User: The target is a NUDIX hydrolase protein from unclassified Caudoviricetes, possibly just one domain of it. Where does this 94-residue minibinder sit on it?

Target: MTKVAVAGVIVKDGRHVLLGKRIGGIIDGYYVLPGGKLEDEESLKECLIRETLEETHLELKNISTNIAYREPDIKGFRFLMIYFRADVVDADALVNSEPDKCEGWGWYDIHDLPSPCWDLDPIKQFYPSALIKKKAI

Starting binder: MKKKDLEELIENLEKISKYVDLKVSYKDKKLELILKSGGEKYKLILNEKEIKKLYKLYKKAKKDFEKLGNEQRFRQRAAVIGAFIRVEVKKRQQ

Predicted structure:
């Protein structure tokens, strides 16, 4: 049966989204949202809260009532990604709790997102004006 | 799987079928789900073990959206279940 993962479009000041640069795995070097695999004893929102706390020490508020989703296929591994939008209680509490898996977390302007961004489509579903930073030529 | 849990699942799949083009039938201990979405048809047939796993996902979606108004809670539950059906059908085709 299909595996489910949950991630968060976490925003401060109505403008900056939380992204971290992945270390290792298939999406090494991509900017990603905080999140992880859904476990048996938790709800979708509980999964988001747990994964965000474990990865960043951030506490969430105003978790959205609607979702976005993706159906990734990474070299024959298909799974369901479910996304909530959320605000952060205290953006300055940010800690990179898993430095072997993430180079660091940052707050990025929604109109100037870093590249490559694994989770661009769900960010755009909540924020249609979201834009990737253009590289200088 | 308990009979009452199966009945709860089927009843709620039928409720969300008002918000997504989903046909639900249960016969011979198999649950058949036919989803029409984005011009595509997705047919998923679940055995008893798989029905139990779908029930667990349904319960999580039920819990997370229960405080929404009637229409909105079923629309969000339908979104989760519909996406799951599409992914599972595509996975089985690989």
């Amino acid at each position: 049966m299909t595996k489910v993962a949950v991630a968060g479009v976490i925003v401060k000041d109505g403008r900056h989204v939380l992204l971290g640069k992945r270390i290792g795995g298939i999406i090494d070097g991509y900017y990603v949202l905080p999140g992880g695999k859904l476990e048996d004893e938790e709800s979708l929102k509980e999964c988001l809260i747990r994964e965000t706390l474990e990865e960043t020490h951030l506490e969430l508020k105003n978790i959205s009532t609607n979702i976005a989703y993706r159906e990734p296929d990474i070299k024959g591994f298909r799974f369901l990604m479910i996304y909530f939008r959320a605000d952060v209680v205290d953006a300055d509490a940010l800690v990179n709790s898993e430095p072997d898996k993430c180079e660091g977390w940052g707050w990025y302007d929604i109109h100037d997102l870093p590249s490559p961004c694994w989770d661009l489509d769900p960010i755009k579903q909540f924020y249609p004006s979201a834009l990737i930073k253009k590289k200088a030529i | 799987m308990k009979k009452k849990d199966l009945e709860e699942l089927i009843e709620n799949l039928e409720k969300i079928s008002k918000y997504v083009d989903l046909k639900v039938s249960y016969k011979d201990k198999k649950l058949e789900l036919i989803l029409k979405s984005g011009g595509e048809k997705y047919k998923l047939i679940l055995n008893e073990k798989e029905i139990k796993k779908l029930y667990k996902l349904y319960k999580k979606a039920k819990k997370d959206f229960e405080k929404l108004g009637n229409e909105q809670r079923f629309r969000q539950r339908a979104a989760v279940i519909g996406a799951f059906i599409r992914v599972e059908v595509k996975k089985r085709q690989q």

Advisor: The binder's second and third helices cover the target's N-terminus, a charged stretch from Glu39 to Glu46, and strands and loops between Thr65 and Phe84. All structures and binding effects here are computed, not measured in a laboratory.

User: The starting design is our first incumbent. What do the binder changes D64E and V87R do?

Advisor: The pair ranks far lower, with no reliable pose. Binder Asp64 hydrogen-bonds to target Ser43 and the backbone of Leu44 and Lys45, while binder Val87 nestles against target Thr2, Glu71, Arg78 and Phe79. Longer side chains could disrupt either fit.

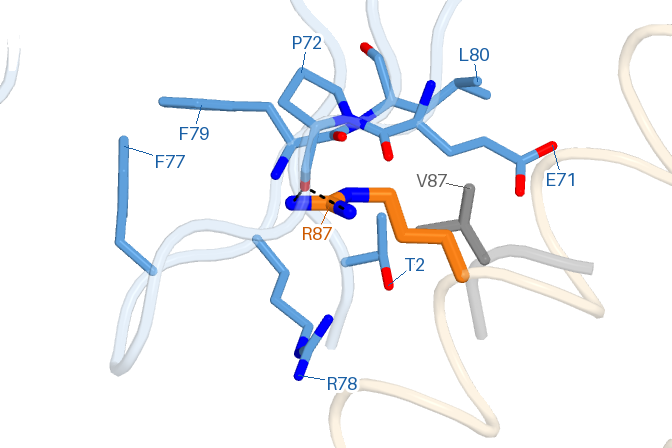
V87R near target Thr2, Glu71, Arg78 and Phe79, with the old side chain gray, the new one orange and target residues blue. Here and below, any dashes link polar atoms that lie close in one sampled model; the text follows the consensus of the predictions, so the two can differ.

User: What about E88R with Q94E?

Advisor: Predicted binding is far weaker. Binder Glu88 hydrogen-bonds to target Thr2, through both its side chain and backbone, and binder Gln94 touches target Arg78. The variant's placement is uncertain, so losing those bonds is only a possible cause.

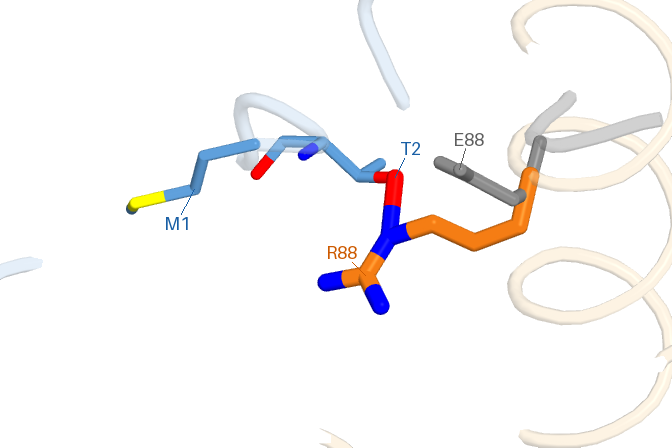
E88R beside target Met1 and Thr2.

User: And Q76N, in the third helix?

Advisor: It ranks lower. Binder Gln76 rests on target Asn66 and hydrogen-bonds to the backbone of Ile67. The shorter asparagine bonds to the backbone of target Thr65 instead, apparently a poor trade here.

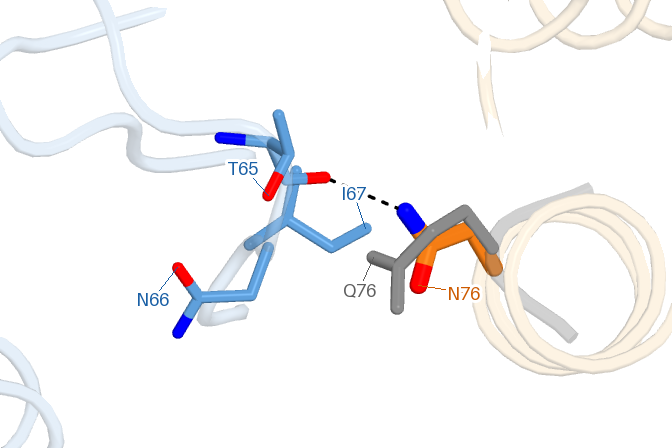
Q76N with target Thr65, Asn66 and Ile67.

User: How does A83L fare?

Advisor: It is predicted to bind far worse. Binder Ala83 lies against target Tyr69 and Leu80. Leucine yields no dependable pose, suggesting too little room for its bulk.

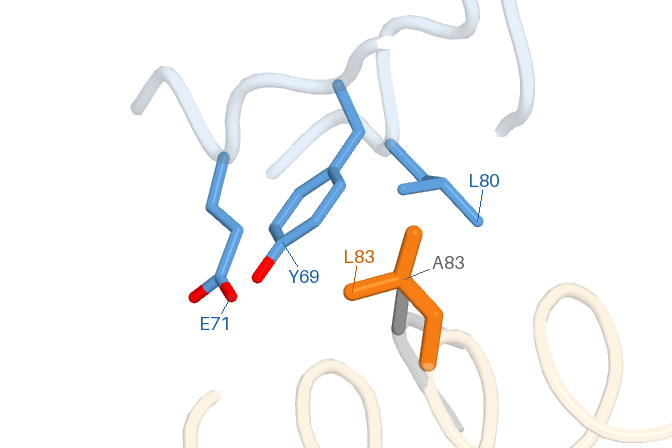
A83L near target Tyr69, Glu71 and Leu80.

User: What happens with L68T and A83V?

Advisor: The predicted effect is strongly negative, and the binder cannot be placed confidently. Binder Leu68, in a loop, leans on target Thr65. Threonine may lose that contact, or valine may crowd target Tyr69 and Leu80; this round cannot separate them.

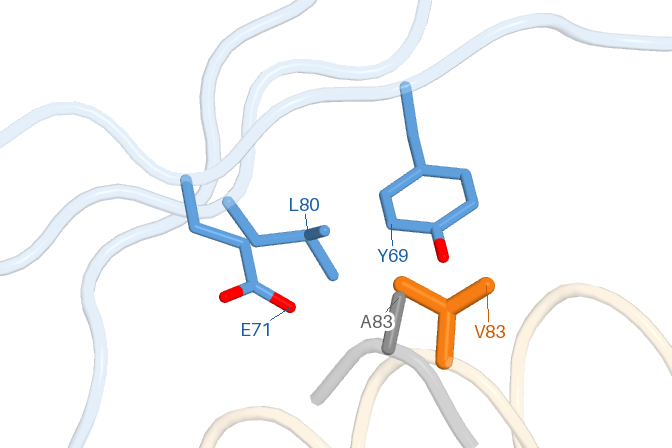
A83V near target Tyr69, Glu71 and Leu80.

User: And V87M with E88R?

Advisor: This ranks far worse, without a trustworthy pose. Methionine may overfill binder Val87's niche, while arginine may forfeit binder Glu88's hydrogen bonds to target Thr2.

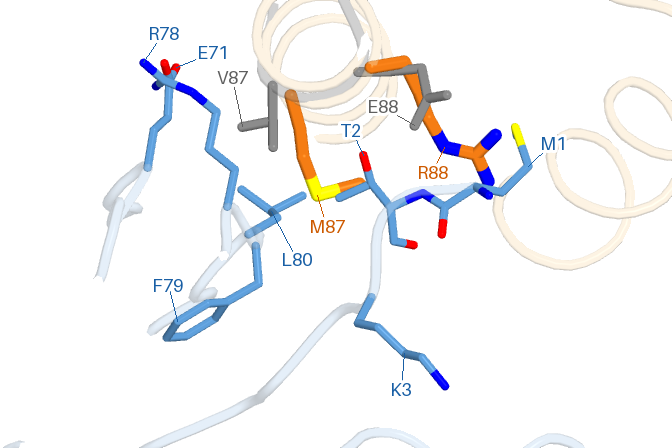
V87M and E88R, laid onto the earlier design's pose, near target Met1, Thr2, Glu71 and Arg78.

User: What do L54H and K63R do in the second helix?

Advisor: Predicted binding is weaker. Binder position 54 only grazes target Met1 either way. Binder Arg63 keeps lysine's salt bridge to target Glu46 and adds contact with Ser43, and binder Leu46 settles against target Met1. These contacts don't explain the decline.

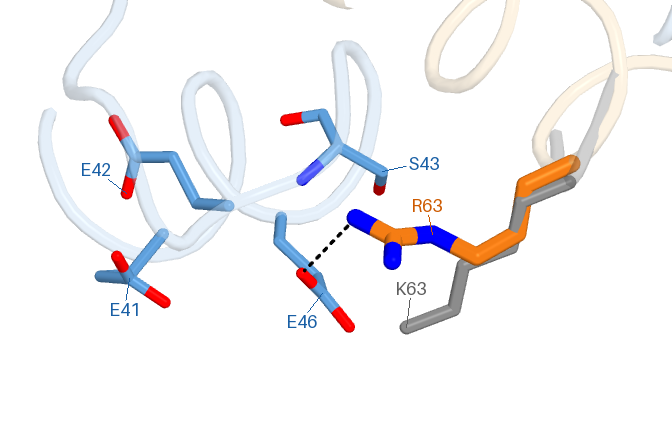
K63R with target Glu42, Ser43 and Glu46.

User: How about E88Y alone?

Advisor: It ranks far lower, leaving no reliable pose. Binder Glu88 touches target Met1 and hydrogen-bonds to Thr2, and a bulky, neutral ring probably cannot replace its carboxylate there.

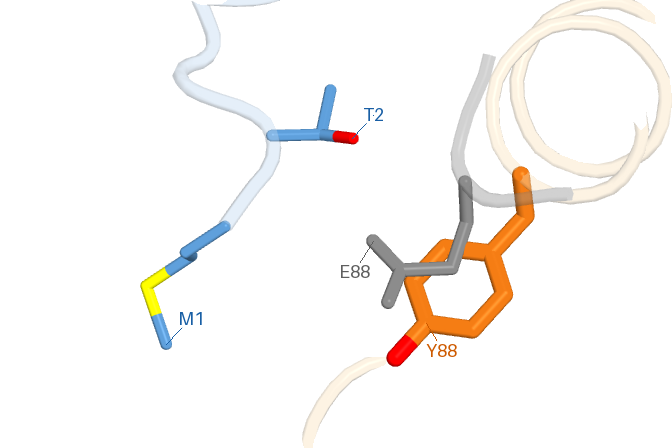
E88Y beside target Met1 and Thr2.

User: And L46P with L54M?

Advisor: The pair is predicted to bind far worse. Both binder leucines only brush target Met1, and the variant's pose is uncertain. Proline may disrupt the binder's third strand by removing a backbone hydrogen-bond donor, though neither change is isolated.

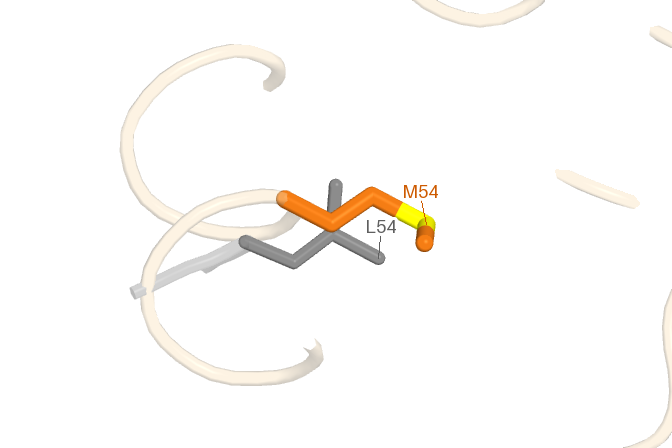
L54M, with no target residue close enough to draw.

User: What comes of F84I and R86S?

Advisor: They rank far worse, with no convincing placement. Binder Phe84 covers target Met1 and Thr2, while binder Arg86 hydrogen-bonds to target Tyr69 and forms a salt bridge with Glu71. Losing either the broad ring or the long, charged side chain could be responsible.

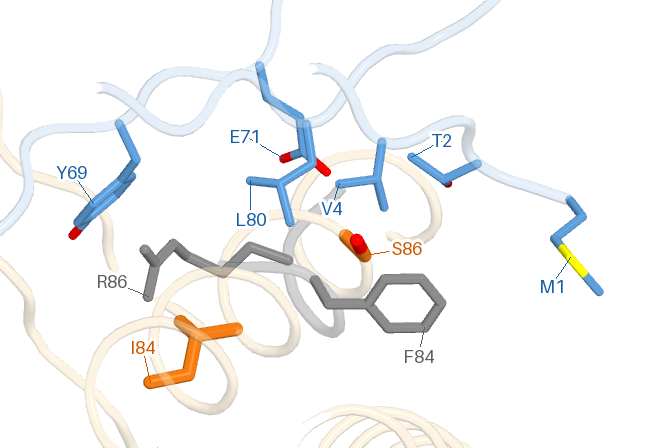
R86S and F84I among target Met1, Thr2, Tyr69 and Glu71.

User: How does A83G fare?

Advisor: It ranks far higher and becomes the incumbent. Where alanine presses on target Tyr69 and Leu80, glycine just skims target Glu71 and Leu80. Binder Arg86 gains packing against target Glu71, and binder Gln94 bonds to the backbone of target Gly76, although binder Lys90 loses its salt bridge to target Glu71. Removing the methyl group plausibly lets the helix settle, consistent with the leucine and valine results.

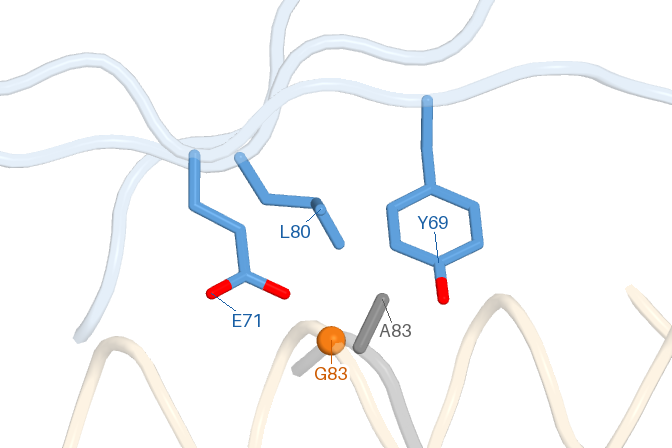
A83G near target Tyr69, Glu71 and Leu80.

User: With A83G carried forward, what does L57N do?

Advisor: Predicted binding is far weaker, and no dependable pose emerges. Binder Leu57, in the second helix, sits against target Val4, a hydrophobic contact that probably suits a polar amide poorly.

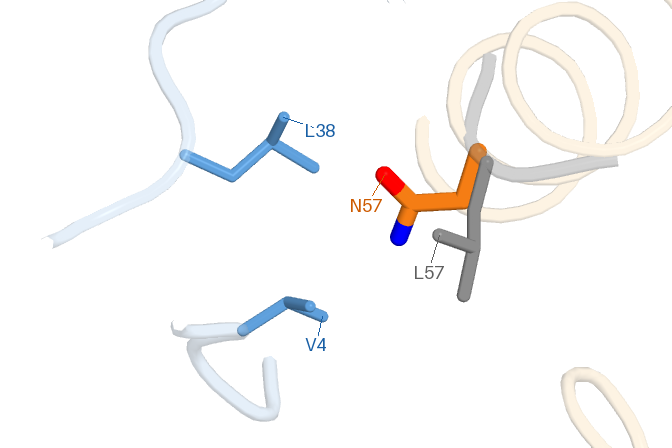
L57N with target Val4 and Leu38.

User: And L68T by itself?

Advisor: It ranks far lower. Unlike leucine, threonine scarcely reaches target Thr65, and binder Gln94 loses its contacts with target Gly76, perhaps reflecting a shifted binder. Valine therefore need not explain the earlier result for L68T with A83V.

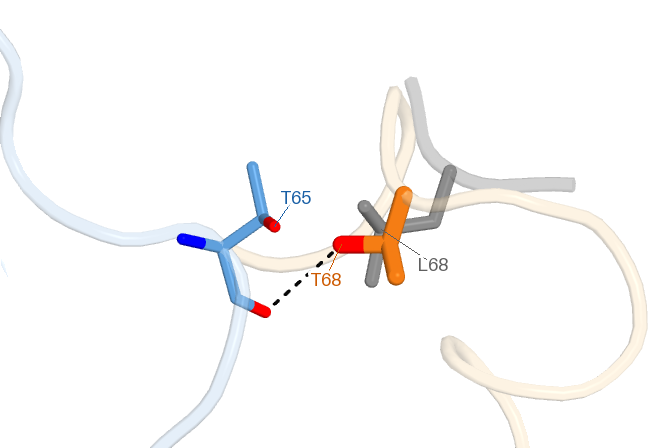
L68T beside target Thr65.

User: What about K53E with Q76N?

Advisor: The pair is predicted to bind better, and both changes join the incumbent. Binder Glu53 touches target Met1 as lysine does. Binder Asn76 again switches its hydrogen bond to target Thr65's backbone, now also resting on Ile67. Binder Asp64 loses a backbone hydrogen bond to target Lys45, and binder Val80 loses contact with target Ile82. Since Q76N alone ranks lower in the starting design, glutamate may help by complementing the target's positive N-terminus, but A83G could also alter how asparagine fits.

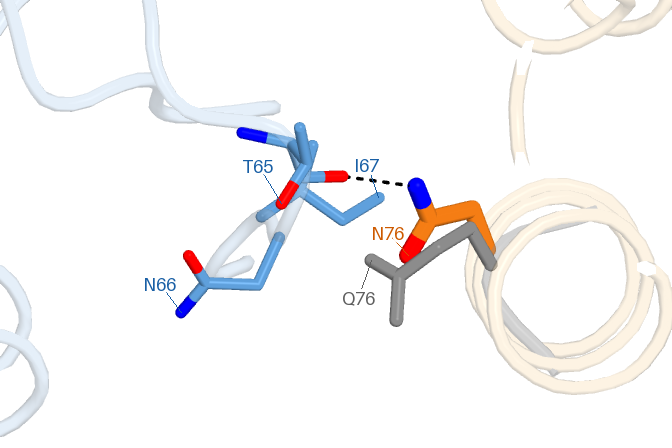
Q76N with target Thr65, Asn66 and Ile67.

User: What do E50Y and F84H do?

Advisor: Their predicted effect is strongly negative. Binder position 50 still meets target Met1, and position 84 still meets target Met1 and Thr2, so the contacts offer no explanation. Losing a negative charge or making the ring more polar might matter.

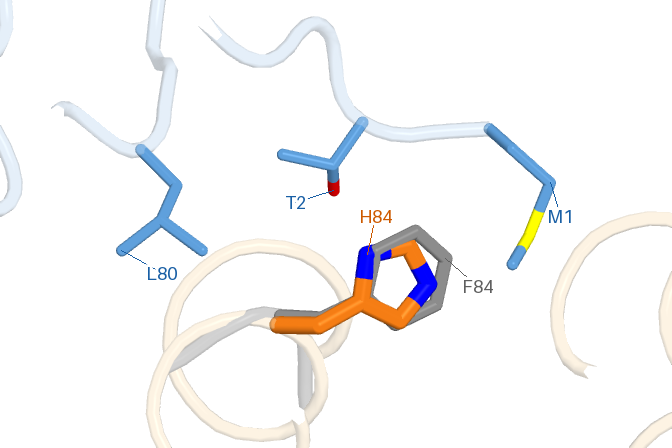
F84H near target Met1, Thr2 and Leu80.

User: And A79Y with V87I?

Advisor: This ranks far worse. Binder Tyr79 keeps alanine's contact with target Tyr69, and binder Ile87 keeps valine's partners, but binder Phe65 loses contact with target Leu44. Extra bulk at either position may nudge the binder out of place.

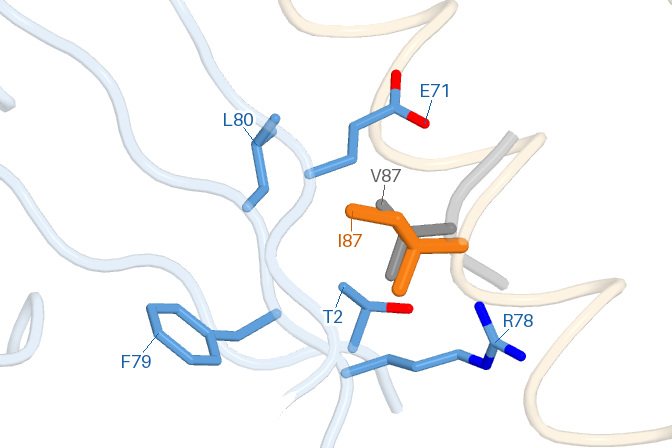
V87I among target Thr2, Glu71, Arg78, Phe79 and Leu80.

User: How about L68D and R77M?

Advisor: They rank higher, and both are kept. Binder Asp68 retains leucine's contact with target Thr65, which threonine largely loses, while binder position 77 has no stable target contact before or after. Binder Lys60 gains a salt bridge to target Asp40, giving up its bond to Glu42's backbone and its contact with Ser43. That rearrangement may help, but neither change can be credited alone.

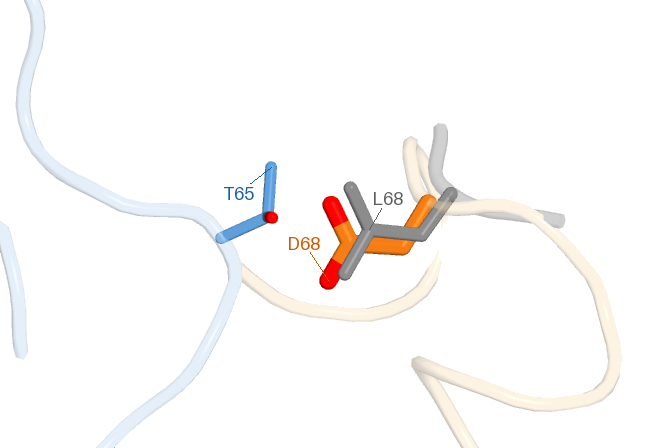
L68D beside target Thr65.

User: Which design is best overall?

Advisor: The incumbent carrying K53E, L68D, Q76N, R77M and A83G. It is predicted to bind far better than the start, with a confidently modelled interface.

Final binder: MKKKDLEELIENLEKISKYVDLKVSYKDKKLELILKSGGEKYKLILNEKEIKELYKLYKKAKKDFEKDGNEQRFRNMAAVIGGFIRVEVKKRQQ

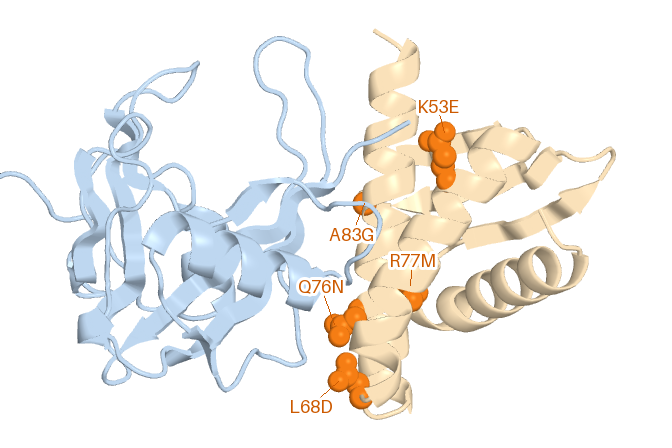
The final complex, with the target pale blue, the binder pale orange and side chains that differ from the start as orange spheres.

User: What does this target want from a binder?

Advisor: The predictions favor a close-fitting third helix, most clearly glycine at binder position 83. They also favor keeping binder Ala79 and Val87 compact, Phe84 against the target's N-terminus and Arg86 paired with target Glu71, though that evidence comes from paired changes. Single changes support binder Glu88, whose carboxylate serves target Thr2, and hydrophobic binder Leu57 against target Val4.

In the modelled second helix, binder Lys60 and Lys63 pair with target Asp40 and Glu46, binder Asp64 hydrogen-bonds at target Ser43 to Lys45, and binder Phe65 covers target Leu44, Ile67 and Phe84. Binder Glu53 with Asn76, and Asp68 with Met77, are favored as pairs.

The predictions argue against bulk at binder position 83, asparagine at 57, threonine at 68 and tyrosine at 88. Less directly, they discourage larger side chains at 87, arginine at 88 and proline in the third strand.